# Designing a minibinder for ribosomal RNA small subunit methyltransferase G

The target is ribosomal RNA small subunit methyltransferase G.

Target sequence: MIKDAGNGASAGMDLPQTDVLEGNQVLAQVLGDALAPLKVFHEKLAREGVERGIIGPRDQGIIWERHILNSAAIVPFVKEALAEGIGPRIADVGSGGGFPGIVLAACMPSCDVTLIEPMERRVLWLGEVIDEMNLENVTVIRKRAEEVMPSSKKVDKSGRRKVRRVENHPRHQNSGMGGSNRRGSERGANESEIVGDSSQAPYDMVTCRAVAPMTKLTSWTLPLLHAGGRLIALKGRSAEAEIDKAAKEIKKNRGMNPRVCEAPVGPGLEETHVVLVDKV

Starting binder sequence: MRRRRSDDDDDDDEFLEEIFELFAELLEELFRRGDREARRELAKLIDFIEYNPDLSIEQILKLVEQFMRYNGLDIDGLGDLFRRIRRKFR

The predicted pose of the binder on its target:
């Protein structure tokens, strides 16, 4: 809990609340080694989250359960995917305030997590969080999910059999340099396949906290996955009906085996729901 | 991928639907076998097909047949499914 004695003179008395789970052993039981960095995240959320529009005012006293532990509920499913041989490159789509992506990264330092977030204010927030938590396995990309999809796979309607790459898209933009320009001797070394292998699509897993219907969510997420990858999405209790409604869209995007799992959030806490979809 | 001739657009869509259903069955069978390496190689093949939309149906079928034969998947039910697809779309 952040506590701040700085509120001396006020006309609107709106003091931060202590989180109802602060000091509760459930935090260490669920989060383990991630608890230390997640306390930093919790403190920042409690201090700045409402003012910056990251969390709602009613969340102030329940940040641990509503946002952090709820986000951590996907961790067992990420571990299960790894145990099945799915790789550790994860994209968190529409990361917003960092849910579940920041929490996942703290809990899974062996995974590479890319946060995909189009809004500048949220990207700035995420950068501050990453820096303050000292996370080393996270990259933030300021883009919409559609912009991260491999553009070379898109087919122009007038030329259906052609792969449309942005033709002028300079892949060998000379990444910047201050000044030296030596091309002749390193022709093959300029391929950028190595750059961004942890931060570029396709990914092994995609995570999200779903604030959109599954029909939309599948079109934003499944195209980002390698074949054999998995979508792992936090959903509310309407998840079963949403999967049934989205069956056609899931299949169109080469999803298979859509299913809902109830996921523990912590001892004595209400479970959440996780939607899993495998990519063909 | 799809071809652009108007009569063939429906055939290309139907082919892709059926071949991706075969891919789903192959992924599940390799998962049941515990063959993580073959499953990963299949995933790479599927990605290759997706990233190369100019591959013809015949080229895709040849690649899939080679994968299935190398991994002992061309016998029994999955092999029969593949051969049905091949006959339908040759």
């Amino acid at each position: 809990m952040i506590k701040d004695a700085g509120n001396g003179a006020s006309a609107g008395m709106d003091l931060p609340q202590t989180d109802v789970l602060e000091g509760n052993q459930v935090l260490a039981q669920v989060l383990g080694d991630a608890l230390a960095p997640l306390k930093v995240f919790h403190e920042k959320l409690a201090r700045e989250g409402v003012e910056r529009g990251i969390i709602g005012p009613r969340d102030q006293g329940i940040i641990w359960e509503r946002h952090i532990l709820n986000s951590a509920a996907i961790v067992p499913f990420v571990k299960e995917a790894l145990a099945e041989g799915i790789g550790p490159r994860i994209a968190d789509v529409g990361s917003g305030g960092g849910f579940p992506g920041i929490v996942l990264a703290a809990c899974m330092p062996s995974c590479d997590v890319t946060l995909i977030e189009p809004m500048e204010r949220r990207v700035l927030w995420l950068g501050e969080v990453i820096d303050e938590m000292n996370l080393e396995n996270v990259t933030v990309i300021r883009k919409r999910a559609e912009e991260v999809m491999p553009s070379s796979k898109k087919v122009d309607k007038s030329g259906r059999r052609k792969v449309r790459r942005v033709e002028n898209h300079p892949r060998h933009q000379n990444s910047g340099m201050g000044g030296s320009n030596r091309r002749g001797s390193e022709r093959g070394a300029n391929e950028s396949e190595i750059v961004g292998d942890s931060s570029q699509a396709p990914y092994d897993m995609v995570t999200c906290r779903a604030v959109a219907p599954m029909t939309k969510l599948t079109s934003w997420t499944l195209p980002l996955l390698h074949a054999g990858g998995r979508l792992i999405a936090l959903k509310g209790r309407s998840a079963e009906a949403e999967i049934d409604k989205a069956a056609k869209e899931i299949k169109k995007n080469r999803g298979m085996n859509p299913r809902v799992c109830e996921a523990p959030v912590g001892p004595g806490l209400e479970e959440t729901h996780v939607v899993l979809v495998d990519k063909v | 991928m799809r071809r652009r001739r108007s009569d063939d657009d429906d055939d290309d869509d139907e082919f892709l639907e059926e071949i991706f259903e075969l891919f789903a069955e192959l992924l599940e069978e390799l998962f049941r076998r515990g063959d993580r390496e073959a499953r990963r190689e299949l995933a790479k093949l599927i990605d290759f097909i997706e990233y190369n939309p100019d591959l013809s149906i015949e080229q895709i079928l040849k690649l899939v047949e080679q994968f299935m034969r190398y991994n002992g998947l061309d016998i029994d039910g999955l092999g029969d499914l593949f051969r049905r697809i091949r006959r339908k779309f040759r």

Every structure and every effect on binding described here is computed, not measured.

## Around target Val163, Ala227 and Val280

Q: In step 1, what do the binder changes Phe23Val and Pro53Trp do to the interaction with the target?

A: They are predicted to loosen it greatly, so the starting sequence remains the working design. Binder Phe23 only grazes target Val280, while Pro53, in a binder loop, rests against target Val163. The variant cannot be placed reliably. Losing the rigid proline or shrinking a side chain in the first helix could each be responsible.

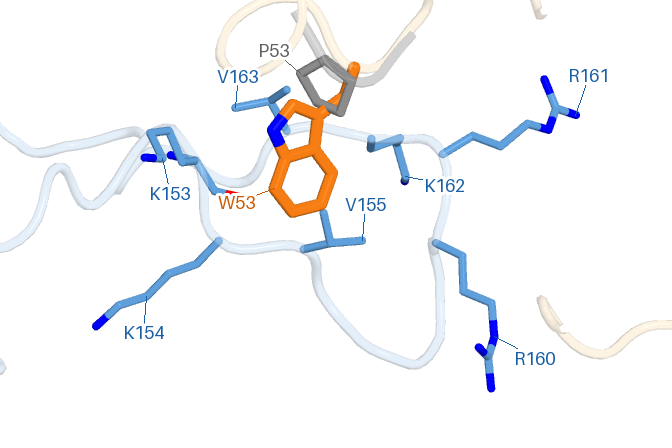
Pro53Trp overlaid on the earlier pose near target Lys153, Arg160 and Val163, with the old side chain gray, the new one orange and target residues blue. Here and below, any dashes link polar atoms that lie close in one sampled model; the text follows the consensus of the predictions, so the two can differ.

Q: In step 2, is binding diminished in the Phe31Met and Ile46Lys variant?

A: Yes, predicted binding falls sharply, and both changes are dropped. Binder Phe31 brushes target Glu84, and Ile46, in the binder's second helix, nestles against target Ala227 and Val280. No dependable pose emerges, but a charged lysine seems a poor match for that nonpolar patch.

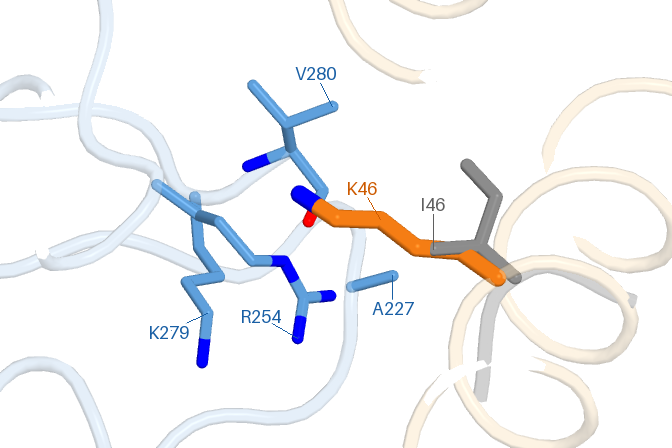
Ile46Lys overlaid on the earlier pose, near target Ala227, Arg254 and Val280.

Q: In step 3, would the Arg2Trp and Pro53Leu variant bind less well than the working design?

A: Yes, it is predicted to bind far less well and is set aside. Binder Arg2 has no lasting contact, whereas Pro53 meets target Val163. The new pose is uncertain. Suspicion again falls on losing the proline, which may shape its loop, although that change is not tested alone.

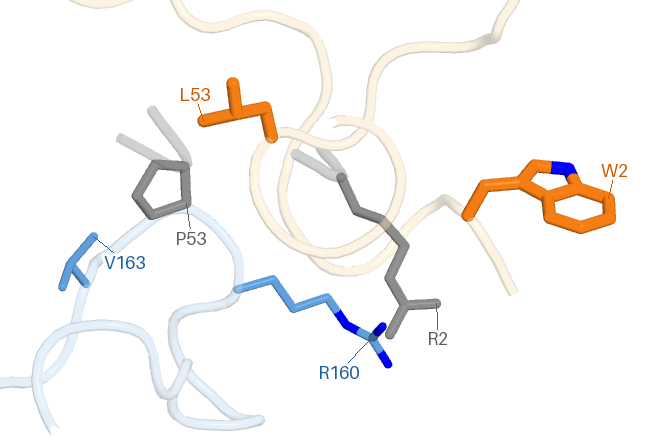
Pro53Leu and Arg2Trp overlaid on the earlier pose, with target Arg160 and Val163.

Q: In step 4, how do Arg36Leu and Ile46Tyr affect the interaction?

A: The modelled interaction is much looser, and neither change is kept. Binder Arg36 skims the target from Leu82 to Gly85, and binder Ile46 fits against target Ala227 and Val280. The variant's contacts cannot be established, but tyrosine may be too bulky for the isoleucine's place.

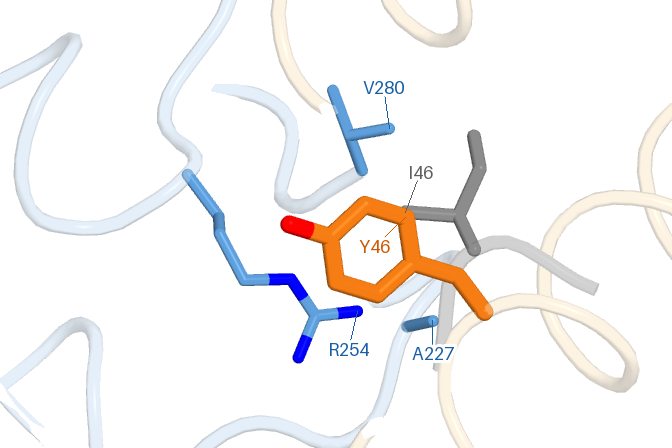
Ile46Tyr beside target Ala227, Arg254 and Val280.

## Charged contacts and the binder's N-terminus

Q: In step 5, is binding diminished by Glu21Val with Arg39Gln?

A: Yes, it is predicted to be greatly diminished, so the working design stands. Binder Glu21 forms a salt bridge with target Lys251, and binder Arg39 donates a hydrogen bond to the backbone of target Glu84. The variant has no trustworthy pose. Valine cannot pair with a charge, and glutamine may lack arginine's reach, so either loss could matter.

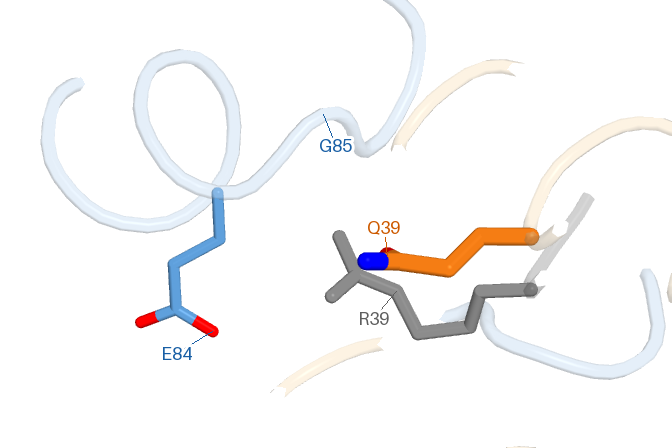
Arg39Gln beside target Glu84 and Gly85.

Q: In step 6, would the Arg2Leu and Arg3Lys variant bind less well than the working design?

A: No, it is expected to bind about as well, and it is not adopted. Neither N-terminal position holds on to the target before or after. The binder shifts and its Arg39 loses the hydrogen bond to target Glu84, which suggests that this bond is not indispensable.

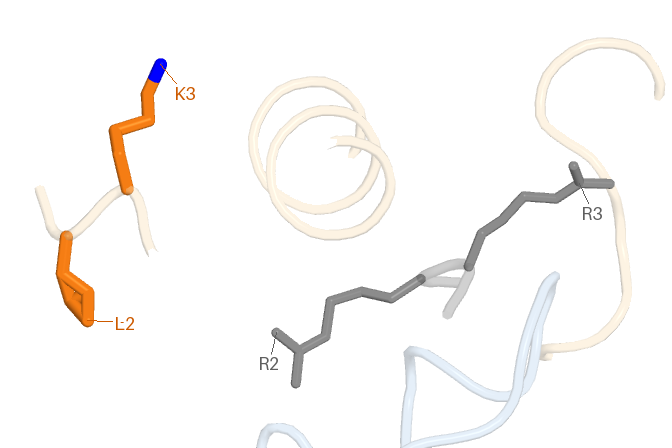
Arg2Leu and Arg3Lys, with the old binder overlaid on the new pose and no target residue near enough to draw.

Q: In step 7, what do Glu21Asp and Phe48Tyr do to the interaction?

A: They are predicted to tighten it, and both enter the working design. Asp21, in the binder's first helix, keeps the salt bridge to target Lys251 with a shorter side chain. Binder position 48 has no regular contact with either ring. The pose adjusts, perhaps suiting the shorter acid, but the contacts do not reveal which change helps.

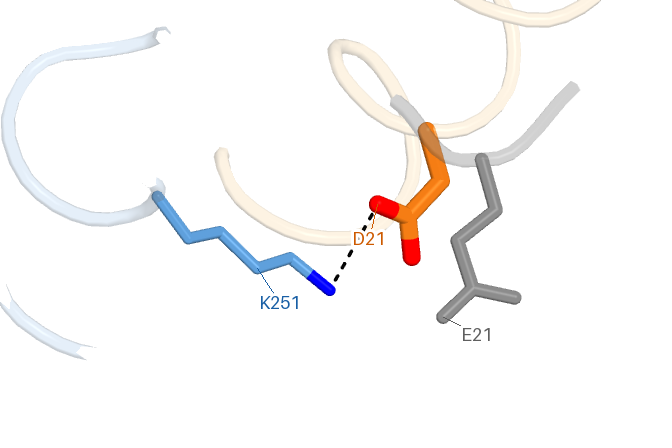
Glu21Asp beside target Lys251.

## The binder's second helix and outlying positions

Q: In step 8, is binding diminished in the Asp8Trp and Tyr51Leu variant?

A: Yes, computed binding is much weaker, and the pair is discarded. Binder Tyr51 lies against target Pro150 and Pro202, contacts that leucine fails to keep as the pose moves. Binder Trp8 reaches target Lys157, where Asp8 had no stable partner. Aromatic rings stack well on prolines, so losing the tyrosine is the likelier cause.

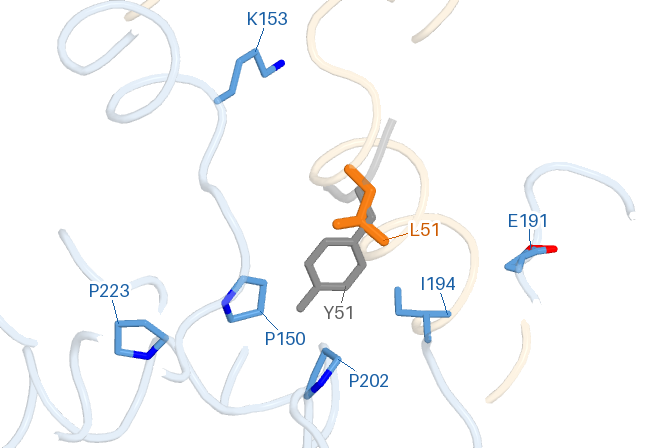
Tyr51Leu with target Pro150, Lys153 and Pro202 among the surrounding residues.

Q: In step 9, would Asp9Pro with Leu63Glu bind less well than the working design?

A: No, predicted binding is about equal, and the working design stays. Binder position 9 remains unengaged, while Glu63 in the third helix gains a salt bridge to target Lys157. In the altered pose, binder Tyr48 meets target Asp156 and Lys157, and binder Tyr51 trades target Pro202 for Val155. New contacts need not bring a net gain.

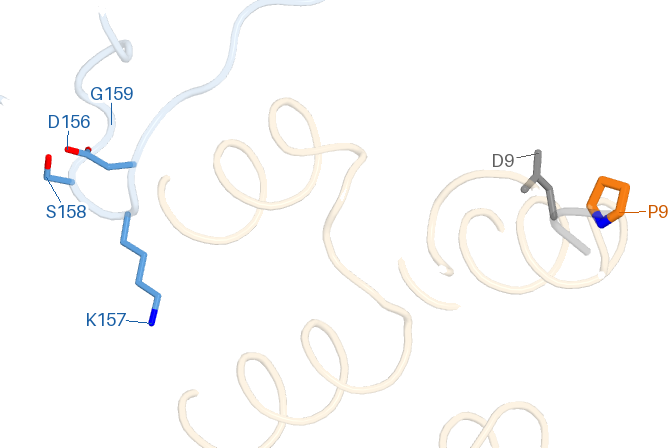
Asp9Pro near target Asp156, Lys157, Ser158 and Gly159.

Q: In step 10, what happens to the interaction with Arg4His and Ile46Asn?

A: It loosens greatly in the prediction, and neither change is retained. Binder position 4 has no persistent contact either way. Binder Asn46 still touches target Ala227 but replaces the packing against target Val280 with a hydrogen bond to its backbone. The binder also moves, and its Ala24 leaves target Met256. A polar bond appears to be a poor substitute for isoleucine's nonpolar fit.

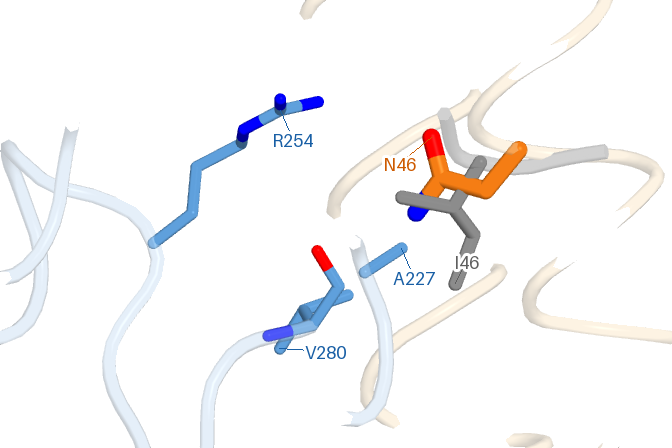
Ile46Asn beside target Ala227, Arg254 and Val280.

Q: In step 11, is binding diminished by Arg36Phe with Arg39Met?

A: Yes, a large loss is predicted, so both are dropped. In the working design, Arg36 leans on target Glu84 and binder Arg39 bonds to that residue's backbone. The variant's placement is unresolved. Removing both positive charges beside an acidic residue may be costly, and methionine cannot donate the hydrogen bond.

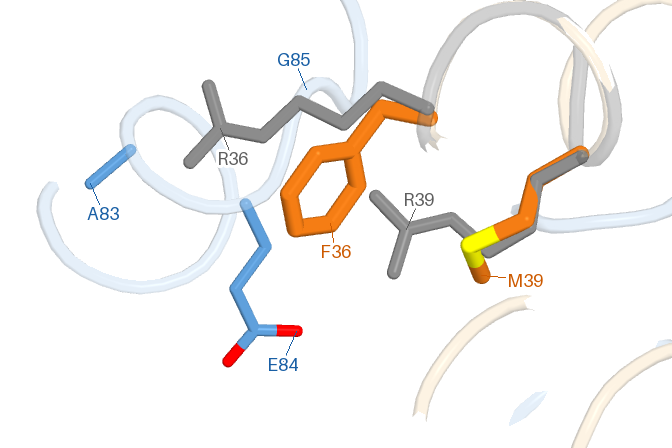
Arg36Phe and Arg39Met overlaid on the earlier pose, near target Ala83, Glu84 and Gly85.

Q: In step 12, would the Arg2Met and Asp8Asn variant bind less well than the working design?

A: No, it is modelled as binding about as well, and it is not carried forward. The pose shifts, but neither binder position engages the target consistently before or after, which fits the neutral result.

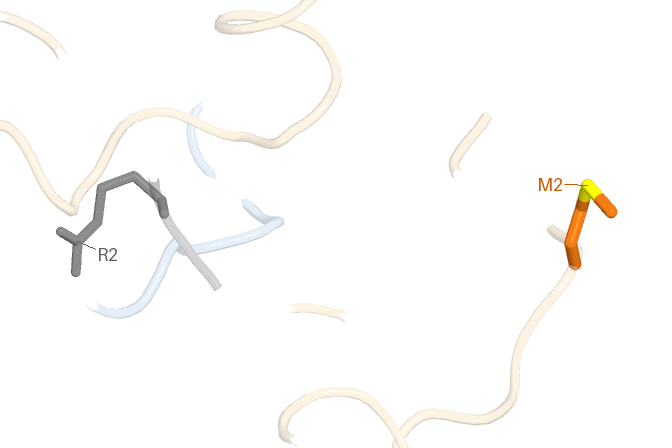
Arg2Met, with the old binder overlaid on the new pose and no target residue within drawing range.

## Around target Glu84, Lys251 and Arg254

Q: In step 13, what do Glu17Asp and Arg36Ile do to the interaction?

A: They tighten the predicted interaction and join Asp21 and Tyr48 in the working design. Binder position 17 gives up a glancing touch on target Lys251, and binder Ile36 rests on target Glu84 as arginine did. Position 36 evidently needs no positive charge. The binder settles differently, but these contacts do not explain the gain or assign it to either change.

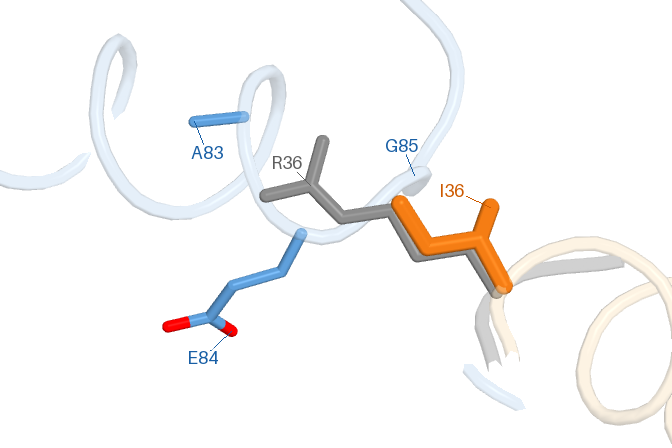
Arg36Ile near target Ala83, Glu84 and Gly85, with the old binder overlaid on the new pose.

Q: In step 14, is binding diminished in the Arg39His and Met68Arg variant?

A: Yes, modelled binding drops steeply, and the variant is rejected. In a shifted pose, binder His39 lacks the bond to the backbone of target Glu84 and merely brushes target Gly228. Histidine may be too short or too weakly charged. Binder position 68 stays off the interface, though an arginine there could disturb the fold.

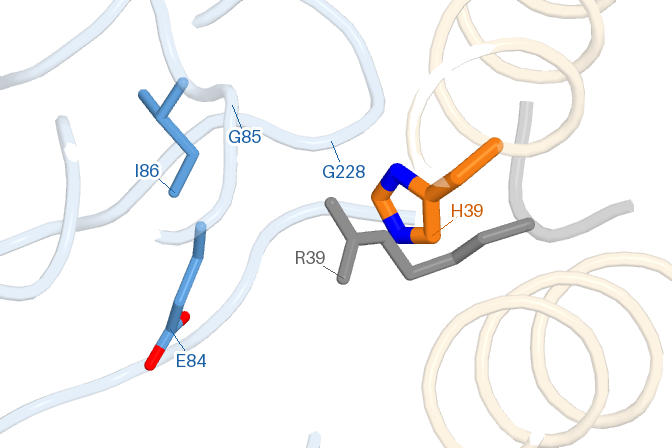
Arg39His with target Glu84, Gly85, Ile86 and Gly228.

Q: In step 15, would Asp13Glu with Phe20Tyr bind less well than the working design?

A: No, expected binding is much the same, and the working design is unchanged. As the pose adjusts, binder Tyr20 keeps phenylalanine's contact with target Arg254 and also reaches Val280. Binder Glu13 newly grazes target Arg160. Either aromatic ring seems able to lie against the target's Arg254.

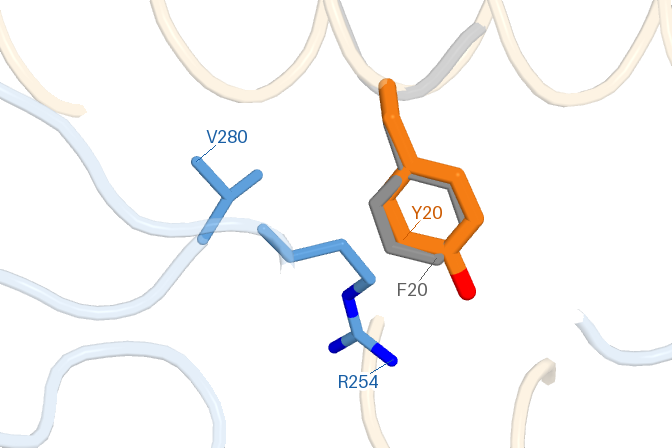
Phe20Tyr near target Arg254 and Val280, with the old binder overlaid on the new pose.

Q: In step 16, how do Leu63Glu and Ile75Val affect the interaction?

A: Nothing notable is predicted; the interaction holds, and neither change is adopted. The pose moves, with neither binder position in sustained contact before or after. The salt bridge from binder Glu63 to target Lys157 in step 9 does not recur, so it probably depends on the pose or the rest of the sequence.

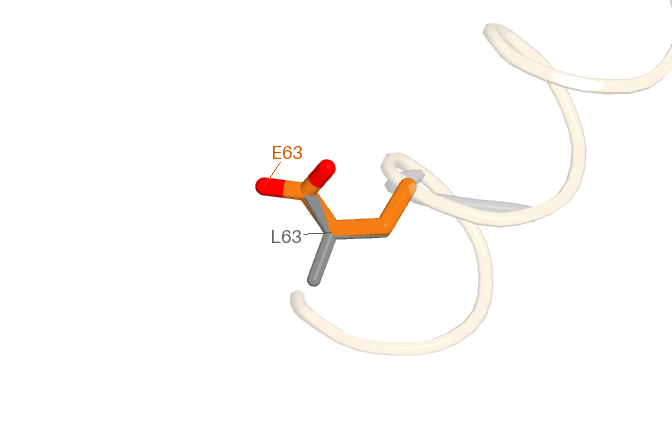
Leu63Glu, with the old binder overlaid on the new pose and no target residue close enough to show.

Q: In step 17, is binding diminished by Asp21Leu with Arg39Gln?

A: Yes, it is predicted to be far weaker, and both changes are discarded. They replace the binder's acid paired with target Lys251 and its arginine bonded to target Glu84. As in step 5, no reliable pose results, and the two effects cannot be separated.

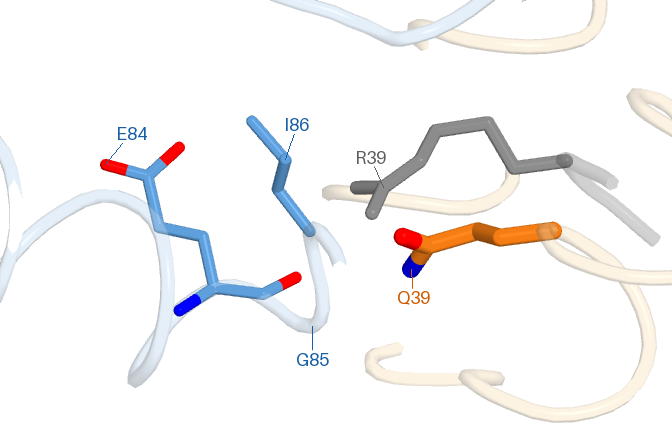
Arg39Gln beside target Glu84, Gly85 and Ile86.

## The whole interface

The best design carries Glu17Asp, Glu21Asp, Arg36Ile and Phe48Tyr. It is predicted to bind far better than the starting design, and its interface is modelled with confidence.

Final binder sequence: MRRRRSDDDDDDDEFLDEIFDLFAELLEELFRRGDIEARRELAKLIDYIEYNPDLSIEQILKLVEQFMRYNGLDIDGLGDLFRRIRRKFR

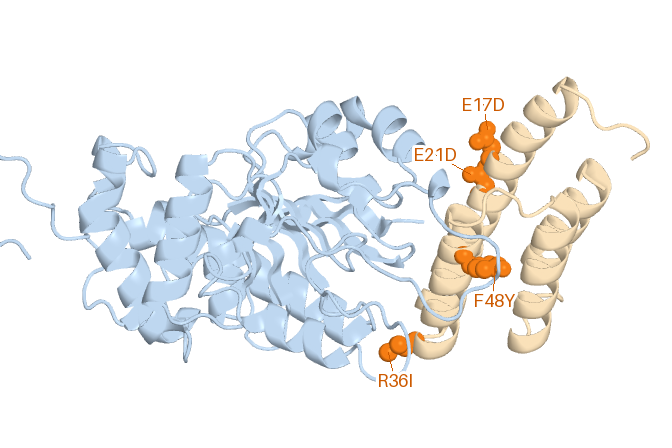
The final complex, with the target pale blue, the binder pale orange and side chains that differ from the start as orange spheres.

The predictions favor a nonpolar center, with binder Ala24, Leu27, Ala43 and Ile46 covering target Ala227, Met256 and Val280. Aromatic side chains flank it: phenylalanine or tyrosine at binder position 20 against target Arg254, and binder Tyr51 against target Pro150 and Ser152. Binder Phe31 and Ile36 lie against target Glu84.

Among polar contacts, the predictions favor an acid at binder position 21 for target Lys251 and arginine at 39 for the backbone of target Glu84. Binder Arg40 bonds to the backbone of target Gly85, binder Asp47 to target His226 and Ala227, and binder Glu50 pairs with target Arg254, though none of these positions is varied.

The predictions disfavor charged, polar or bulky aromatic replacements for binder Ile46, nonpolar residues at 21, and losing Arg39, Tyr51 or Pro53. Each warning is inferred from paired changes. The binder's N-terminal end and position 63 accept several substitutions, but these bring no predicted gain.